User: The target is an rRNA methyltransferase from Bacillota: MTRAETPLGPKHALVRQARELARERRAREESGLAHMEGVRLVEEALAAGVEVAYLLYTPELAERPRGAELLRTAAARGVPLHPVTPEALERAADTRTPQGVVGVFRPLSRTLDDLGPGLVLVLDGLQDPGNLGTAIRSLEAMGGGGAVVAGGVDPYNPKVVRGAMGSLFRLPVVKRPIGDALAGLRAAGRRIYLAEAGGALAPWAVDLARGAAVVVGSEAAGPSPEARALADGVVSIPMAGPTESLNAGVAASLLAYEAMRQQGAAAPPALSH
The starting binder is: MSRKEFEKAAEAYEKEFEKYLKELAEVDPEEAKLFKKFLKFLSEQAQDGFDAGIITPKEFKNVFKTIYQYLKAPPKARR

Modelled complex:
């Protein structure tokens, strides 16, 4: 390990592992590891106490004050540090601009018991990593209780990890099959709603601030049949005129906003305080 | 997918949102403050997503178009 002060090349096993974790869901699932890149995201992972298995870095990063401080912090926590050639870093990265560092980390295993008391979004079959990242970040920014990811794109897909920024490390994000997730949320006392066009309920007609669970379905098909069978009602975001589509990330953001608005509003007329 | 295209998309809705916020502030100033924070968050999220290679200028414009259409929907129903 210490004798690897010579930078690792693009064919080294650790470089190949980082690349596989970026590109292959199966690699992430089999190892329990995930990919991140860039100075800011690695700083946020370390600050959140995430288990970082190793960092791949270019010698040029170590010459910059911020990069040197990042590497010192990681070393103080016992994180293995491996210098790599520029070609090796490009091989390991998901983007063209990894900023001289790629990290491999172990996602925290979360359960439904880790969810906070606020709004929970159940992200049912979302395929777009940008929408999933946006949903996670919106929930964290607006005081939501957490996210449940049921199928769809892996929350540890590198695009989701980048899109959620540090929110993925701080917000409870629980991976569960849809049926198990909804049963558990109901057992915990949450009302379950679908977010879908044509529903009878406006978002402000539902108590989102006190622990509702709202299912946001896939971009193409909406909520799964299992979610439809288990929901207590359907919430519809009112829209004026035609839209090209109601983006799932925007829907999640509007629901998180309404939940935050309700937390700050005068008491709902139907509820005691 | 350039930064200039991204900024142009944001500007297309800026005047409409400013007008709406001014009108809302006259009726419900606390909600106007909260909604202004929400718009700022969306702008920052979109900027970070663009910098991270996650969103395009078209996707950003669609976000603000959707928000605009939400604002133009009938007032929150009561009863």
């Amino acid at each position: 390990m210490t004798r690897a002060e010579t930078p690792l090349g693009p064919k080294h096993a650790l470089v190949r592992q980082a690349r596989e974790l970026a590109r292959e869901r199966r690699a992430r699932e089999e190892s329990g590891l995930a990919h991140m890149e860039g100075v800011r995201l690695v700083e946020e992972a370390l600050a959140a106490g995430v288990e970082v298995a190793y960092l791949l870095y270019t010698p040029e990063l170590a010459e910059r004050p911020r990069g040197a401080e990042l590497l010192r912090t990681a070393a103080a926590r016992g994180v293995p540090l491996h210098p790599v050639t520029p070609e090796a870093l490009e091989r390991a990265a998901d983007t063209r601009t990894p900023q001289g560092v790629v990290g491999v980390f172990r996602p925290l295993s979360r359960t439904l018991d880790d969810l906070g008391p606020g709004l929970v979004l159940v992200l049912d079959g979302l395929q777009d990593p940008g929408n999933l990242g946006t949903a996670i970040r919106s929930l964290e920014a607006m005081g939501g209780g957490g996210a449940v990811v049921a199928g769809g794109v892996d929350p540890y897909n590198p695009k989701v990890v980048r899109g959620a920024m540090g929110s993925l490390f701080r917000l409870p994000v629980v991976k569960r099959p849809i049926g198990d997730a909804l049963a558990g949320l109901r057992a915990a006392g949450r009302r379950i709603y679908l977010a879908e066009a044509g529903g009878a309920l406006a978002p402000w007609a539902v108590d989102l601030a006190r622990g509702a669970a709202v299912v946001v379905g896939s971009e193409a098909a909406g909520p799964s049949p299992e979610a439809r069978a288990l929901a207590d009602g359907v919430v519809s975001i009112p829209m004026a005129g035609p839209t090209e589509s109601l983006n799932a990330g925007v829907a999640a953001s509007l629901l998180a906003y309404e939940a935050m608005r309700q937390q700050g509003a005068a008491a709902p007329p139907a509820l005691s305080h | 997918m350039s930064r200039k295209e991204f900024e142009k998309a944001a500007e297309a809705y800026e005047k409409e949102f400013e007008k709406y916020l001014k009108e809302l502030a006259e009726v419900d100033p606390e909600e106007a403050k909260l909604f202004k924070k929400f718009l700022k968050f969306l702008s920052e999220q979109a900027q970070d997503g663009f910098d991270a290679g996650i969103i395009t200028p078209k996707e950003f414009k669609n976000v603000f178009k959707t928000i605009y259409q939400y604002l133009k929907a009938p007032p929150k129903a009561r009863r």

Advisor: Nothing here comes from an assay; a model predicts every structure and every effect on binding.

User: Is the Q69→V, Y70→F mutant predicted to bind less well than the starting design?

Advisor: Yes, much weaker binding is predicted. In the binder's third helix, Q69 makes a backbone hydrogen bond with target A240, and Y70 rests against target I237, P238, M239 and L254. The mutant has no reliable pose to explain the loss, so the starting sequence remains the working design.

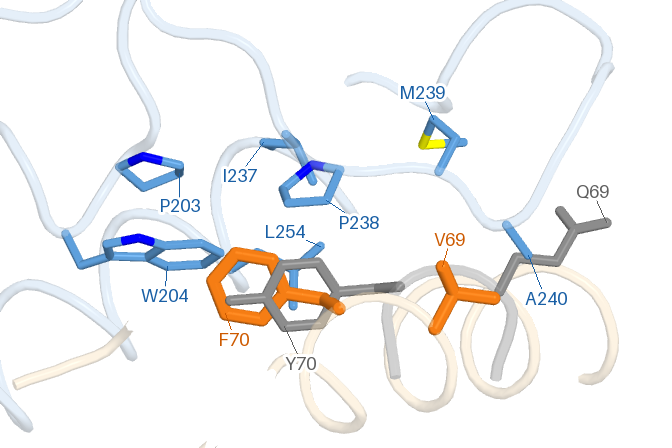
Q69→V and Y70→F near target P238, M239 and A240, with old side chains gray, new ones orange and target residues blue. Throughout, dashed lines are the polar contacts of just the one model drawn; the description keeps to bonds found in a majority of the models.

User: Tell me if Y70→W with P74→R compromises binding.

Advisor: It doesn't; predicted binding strengthens. W70 keeps target M239 and L254, trading I237 and P238 for Y257, and its broad ring plausibly suits this hydrophobic patch. In the following loop, P74 had no lasting contact, while R74 sits near the like-charged target R261. Binder E31 also gains a hydrogen bond to Y257. Neither substitution can be credited alone, and both enter the working design.

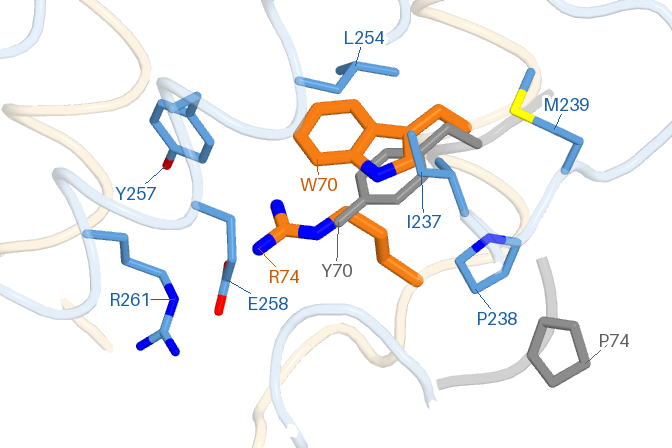
Y70→W and P74→R beside target M239, L254, Y257 and R261.

User: Does L34→M with F41→L reduce predicted binding?

Advisor: Yes, the model has it falling sharply. In the binder's second helix, M34 adds target R261 to the M260 contact that L34 made. The smaller L41 keeps target A141 and M142 but loses R137 and S138. The binder's hydrogen bonds to T134 and A240 also disappear. Either substitution could be responsible, and neither is kept.

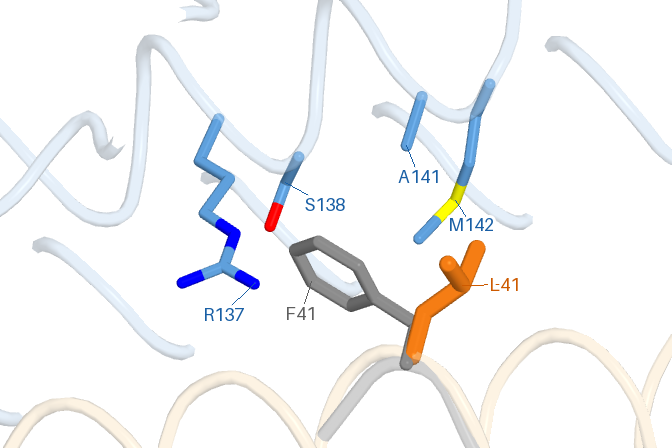
F41→L beside target R137, S138, A141 and M142.

User: Is the E31→D, I67→M mutant expected to bind weaker than the working design, or stronger?

Advisor: Far weaker, the prediction says. In the second helix, D31 retains the hydrogen bond to target Y257 and adds a salt bridge with R261. In the third, M67 meets target L254 as I67 did. However, the pose shifts and the third helix loses contacts along target P238 to A240, which may outweigh the new charge pair.

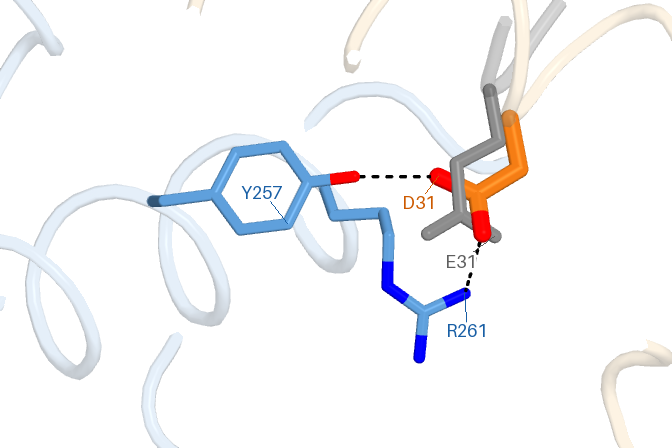
E31→D beside target Y257 and R261.

User: Quick question: does E31→K with L34→E improve predicted binding?

Advisor: No, the mutant is predicted to bind much worse. K31 loses target Y257 and R261, and E34 only grazes those two while giving up leucine's contact with M260. A lysine near an arginine and a carboxylate replacing a hydrophobic contact are both plausible liabilities.

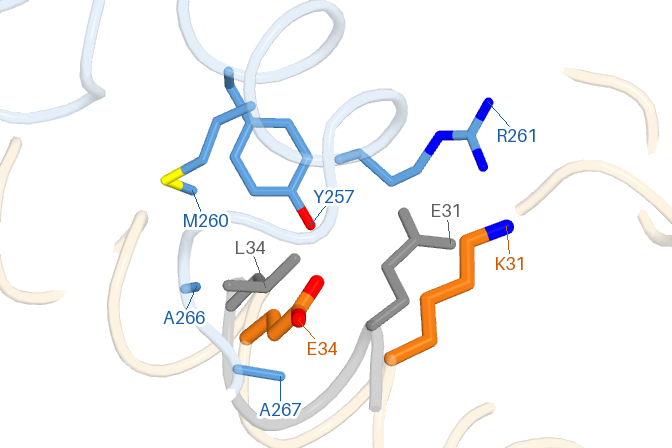
E31→K and L34→E near target Y257, M260 and R261.

User: Is weaker binding predicted for A73→L with R74→K?

Advisor: Yes, considerably weaker binding is predicted. A73, in the third helix, nestles against target P238, M239 and A240, whereas L73 merely brushes W204. K74 stays near target R261, reaches W204 and forms a salt bridge with E258, yet the backbone bond to A240 is lost. Leucine may be too bulky to sit against that loop.

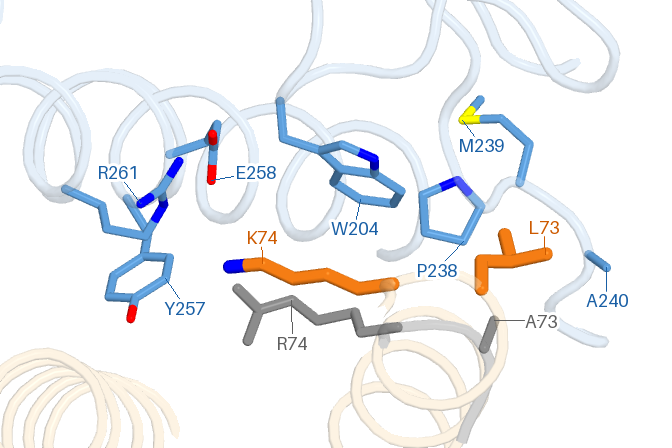
A73→L and R74→K near target W204, P238, A240 and E258.

User: Tell me if F38→V with R78→E compromises binding.

Advisor: Yes, predicted binding is severely compromised. F38, in the second helix, spans target M142, S253, L254 and Y257, but V38 reaches only M142 and Y257. In the binder's tail, E78 loses arginine's contact with target R261. The pose shifts, perhaps because valine leaves a hydrophobic site underfilled.

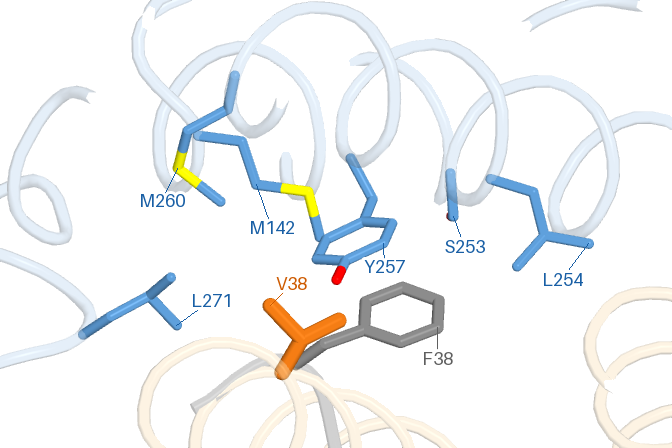
F38→V among target M142, S253, L254 and Y257.

User: Does F41→L with L42→M reduce predicted binding?

Advisor: No, it increases it in the model. L41 keeps target S138 and A141, releasing R137 and M142, while M42 reaches target S253, where L42 made no lasting contact. Binder L34 and K37 now cover M142. Since F41→L fared badly alongside L34→M, its partner seems to matter, and flexible methionine at 42 may help the helix settle. Both substitutions join the working design.

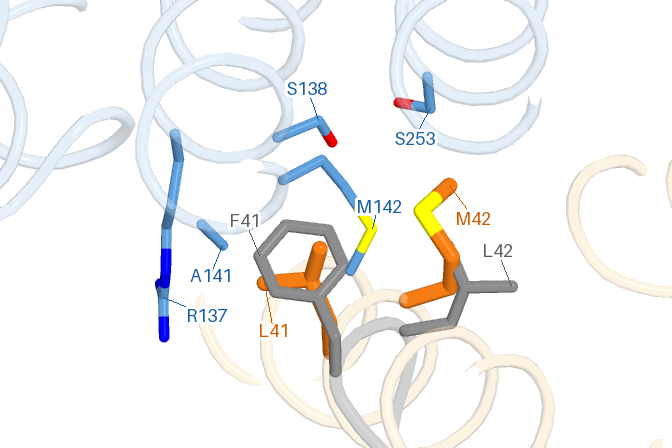
F41→L and L42→M beside target S138, A141, M142 and S253.

User: Is the A52→K, I54→V mutant expected to bind weaker or stronger?

Advisor: Weaker, going by the prediction. A52, late in the second helix, grazes target R162, and I54, in the next loop, grazes G130, K159 and G163. Neither replacement holds a contact, and the distant A240 bond is lost too. Lysine may be unwelcome at this positively charged edge.

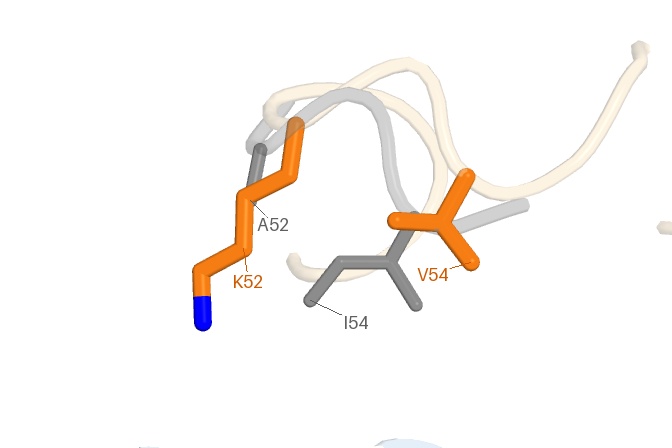
A52→K and I54→V, with the old binder laid onto the new pose and no target residue close enough to draw.

User: Is I55→L with R74→Y predicted to make it bind better?

Advisor: No, predicted binding stays about the same. Loop residue 55 has no lasting target contact in either form. Y74 keeps arginine's contact with target W204, adds Y257 and hydrogen-bonds to E258 and R261. Lost contacts from binder W70 to I237 and P75 to W204 may offset this. The working design is unchanged.

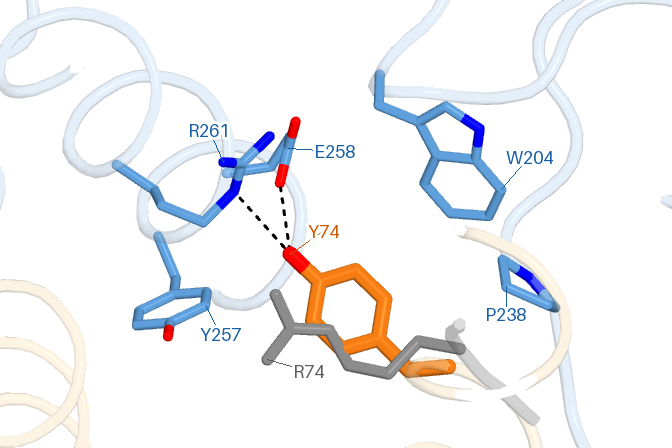
R74→Y beside target W204, Y257, E258 and R261.

User: Would the W70→L, R74→V mutant be expected to bind less well?

Advisor: Yes, a large drop is predicted. W70 now covers target I237, M239, L254 and Y257, while L70 reaches just P238 and L254. V74 still meets target W204, so the loss of the large ring seems the likelier cause, though the pair changes together.

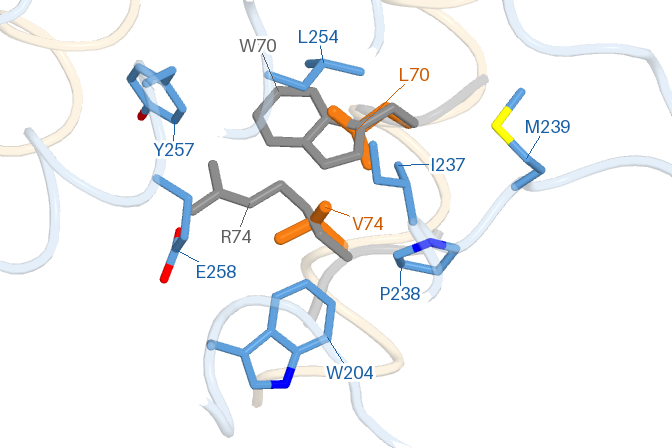
W70→L and R74→V near target W204, M239, L254 and Y257.

User: Tell me if F35→Y with D48→N compromises binding.

Advisor: Yes, badly, in the model. Both lie in the second helix. Y35 leans on target Y257 as F35 did, but neutral N48 loses aspartate's salt bridges with target R40 and R137. The pose shifts, and a new bridge from binder E44 to R137 apparently cannot compensate.

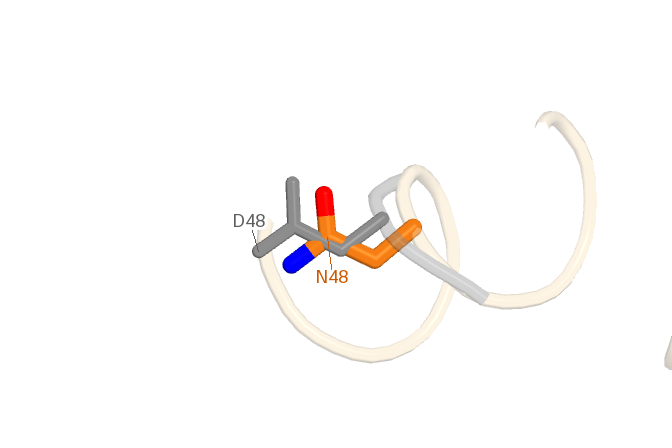
D48→N, with the old binder laid onto the new pose and no target residue close enough to draw.

User: Does K37→E with I54→F reduce predicted binding?

Advisor: No, predicted binding holds. In the second helix, E37 gives up lysine's hydrogen bond to the backbone of target A141 and its contact with M142. F54 lies against target K159, which isoleucine only skimmed. The effects may cancel or both be small, and neither substitution is carried forward.

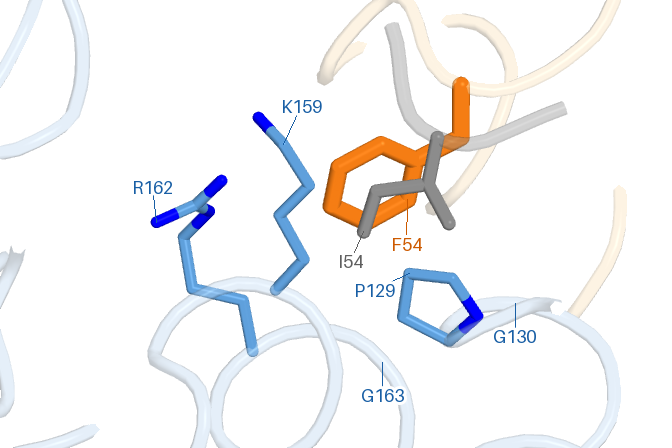
I54→F near target G130, K159 and G163.

User: Is the E59→H, A73→D mutant expected to bind weaker or stronger?

Advisor: Weaker is the prediction. Residue 59, in the third helix, has no lasting target contact before or after. D73 loses alanine's fit against target P238, M239 and A240, and the backbone bond to A240 goes too. As with leucine, this suggests that the site prefers a small, uncharged residue.

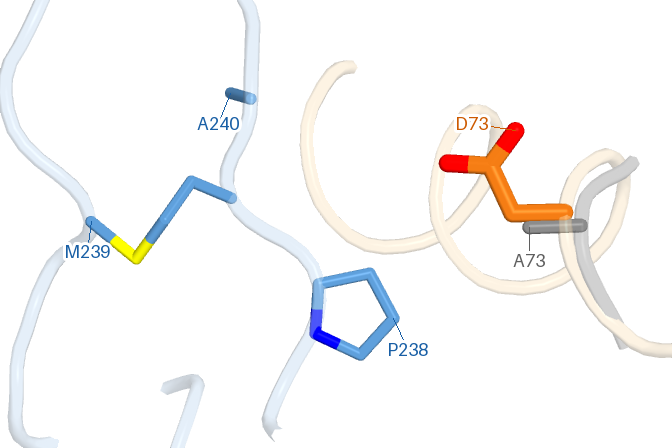
A73→D near target P238, M239 and A240.

User: Does E59→K with K72→N improve predicted binding?

Advisor: No, binding is expected to stay about level. K59 gains a salt bridge with target D128, while N72, also in the third helix, grazes target A240 just as K72 did. An exposed charge pair may be worth little in competition with water. The working design stands.

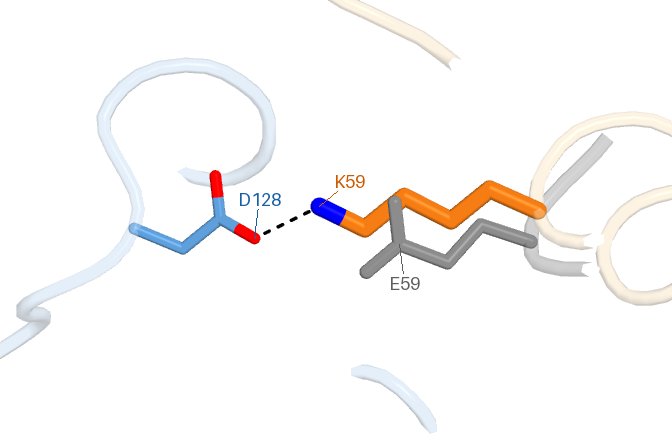
E59→K beside target D128.

User: Which design is best overall?

Advisor: The one carrying F41→L, L42→M, Y70→W and P74→R, which has a confidently modelled interface and is predicted to bind far better than the start: MSRKEFEKAAEAYEKEFEKYLKELAEVDPEEAKLFKKFLKLMSEQAQDGFDAGIITPKEFKNVFKTIYQWLKARPKARR

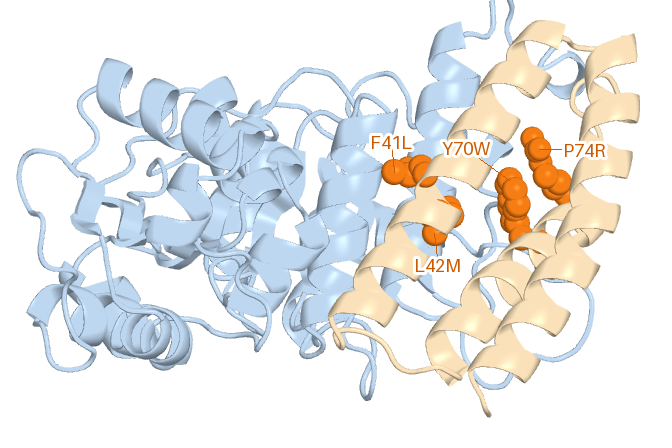
The final complex, with the target pale blue, the binder pale orange and side chains that differ from the start as orange spheres.

User: What does this target want from a binder?

Advisor: The predictions favor a hydrophobic core, though paired substitutions make each position's role an inference. Large rings at binder F38 and W70 cover the region around target L254 and Y257, supported by L34 and F35, while L41 and M42 together meet S138, A141 and S253. A small A73 sits against target P238 to A240, where binder Q69 makes its backbone hydrogen bond.

Around that core, they favor acidic side chains: D48 for target R40 and R137, and E31 for Y257 and R261. Binder positions 55, 59 and 72 look more forgiving, and 74 accepts arginine or tyrosine.

They disfavor shrinking 38 or 70, adding bulk or charge at 73, neutralizing 48, putting lysine at 31 alongside glutamate at 34, and gaining a salt bridge at the cost of the fit along the target's A240 loop.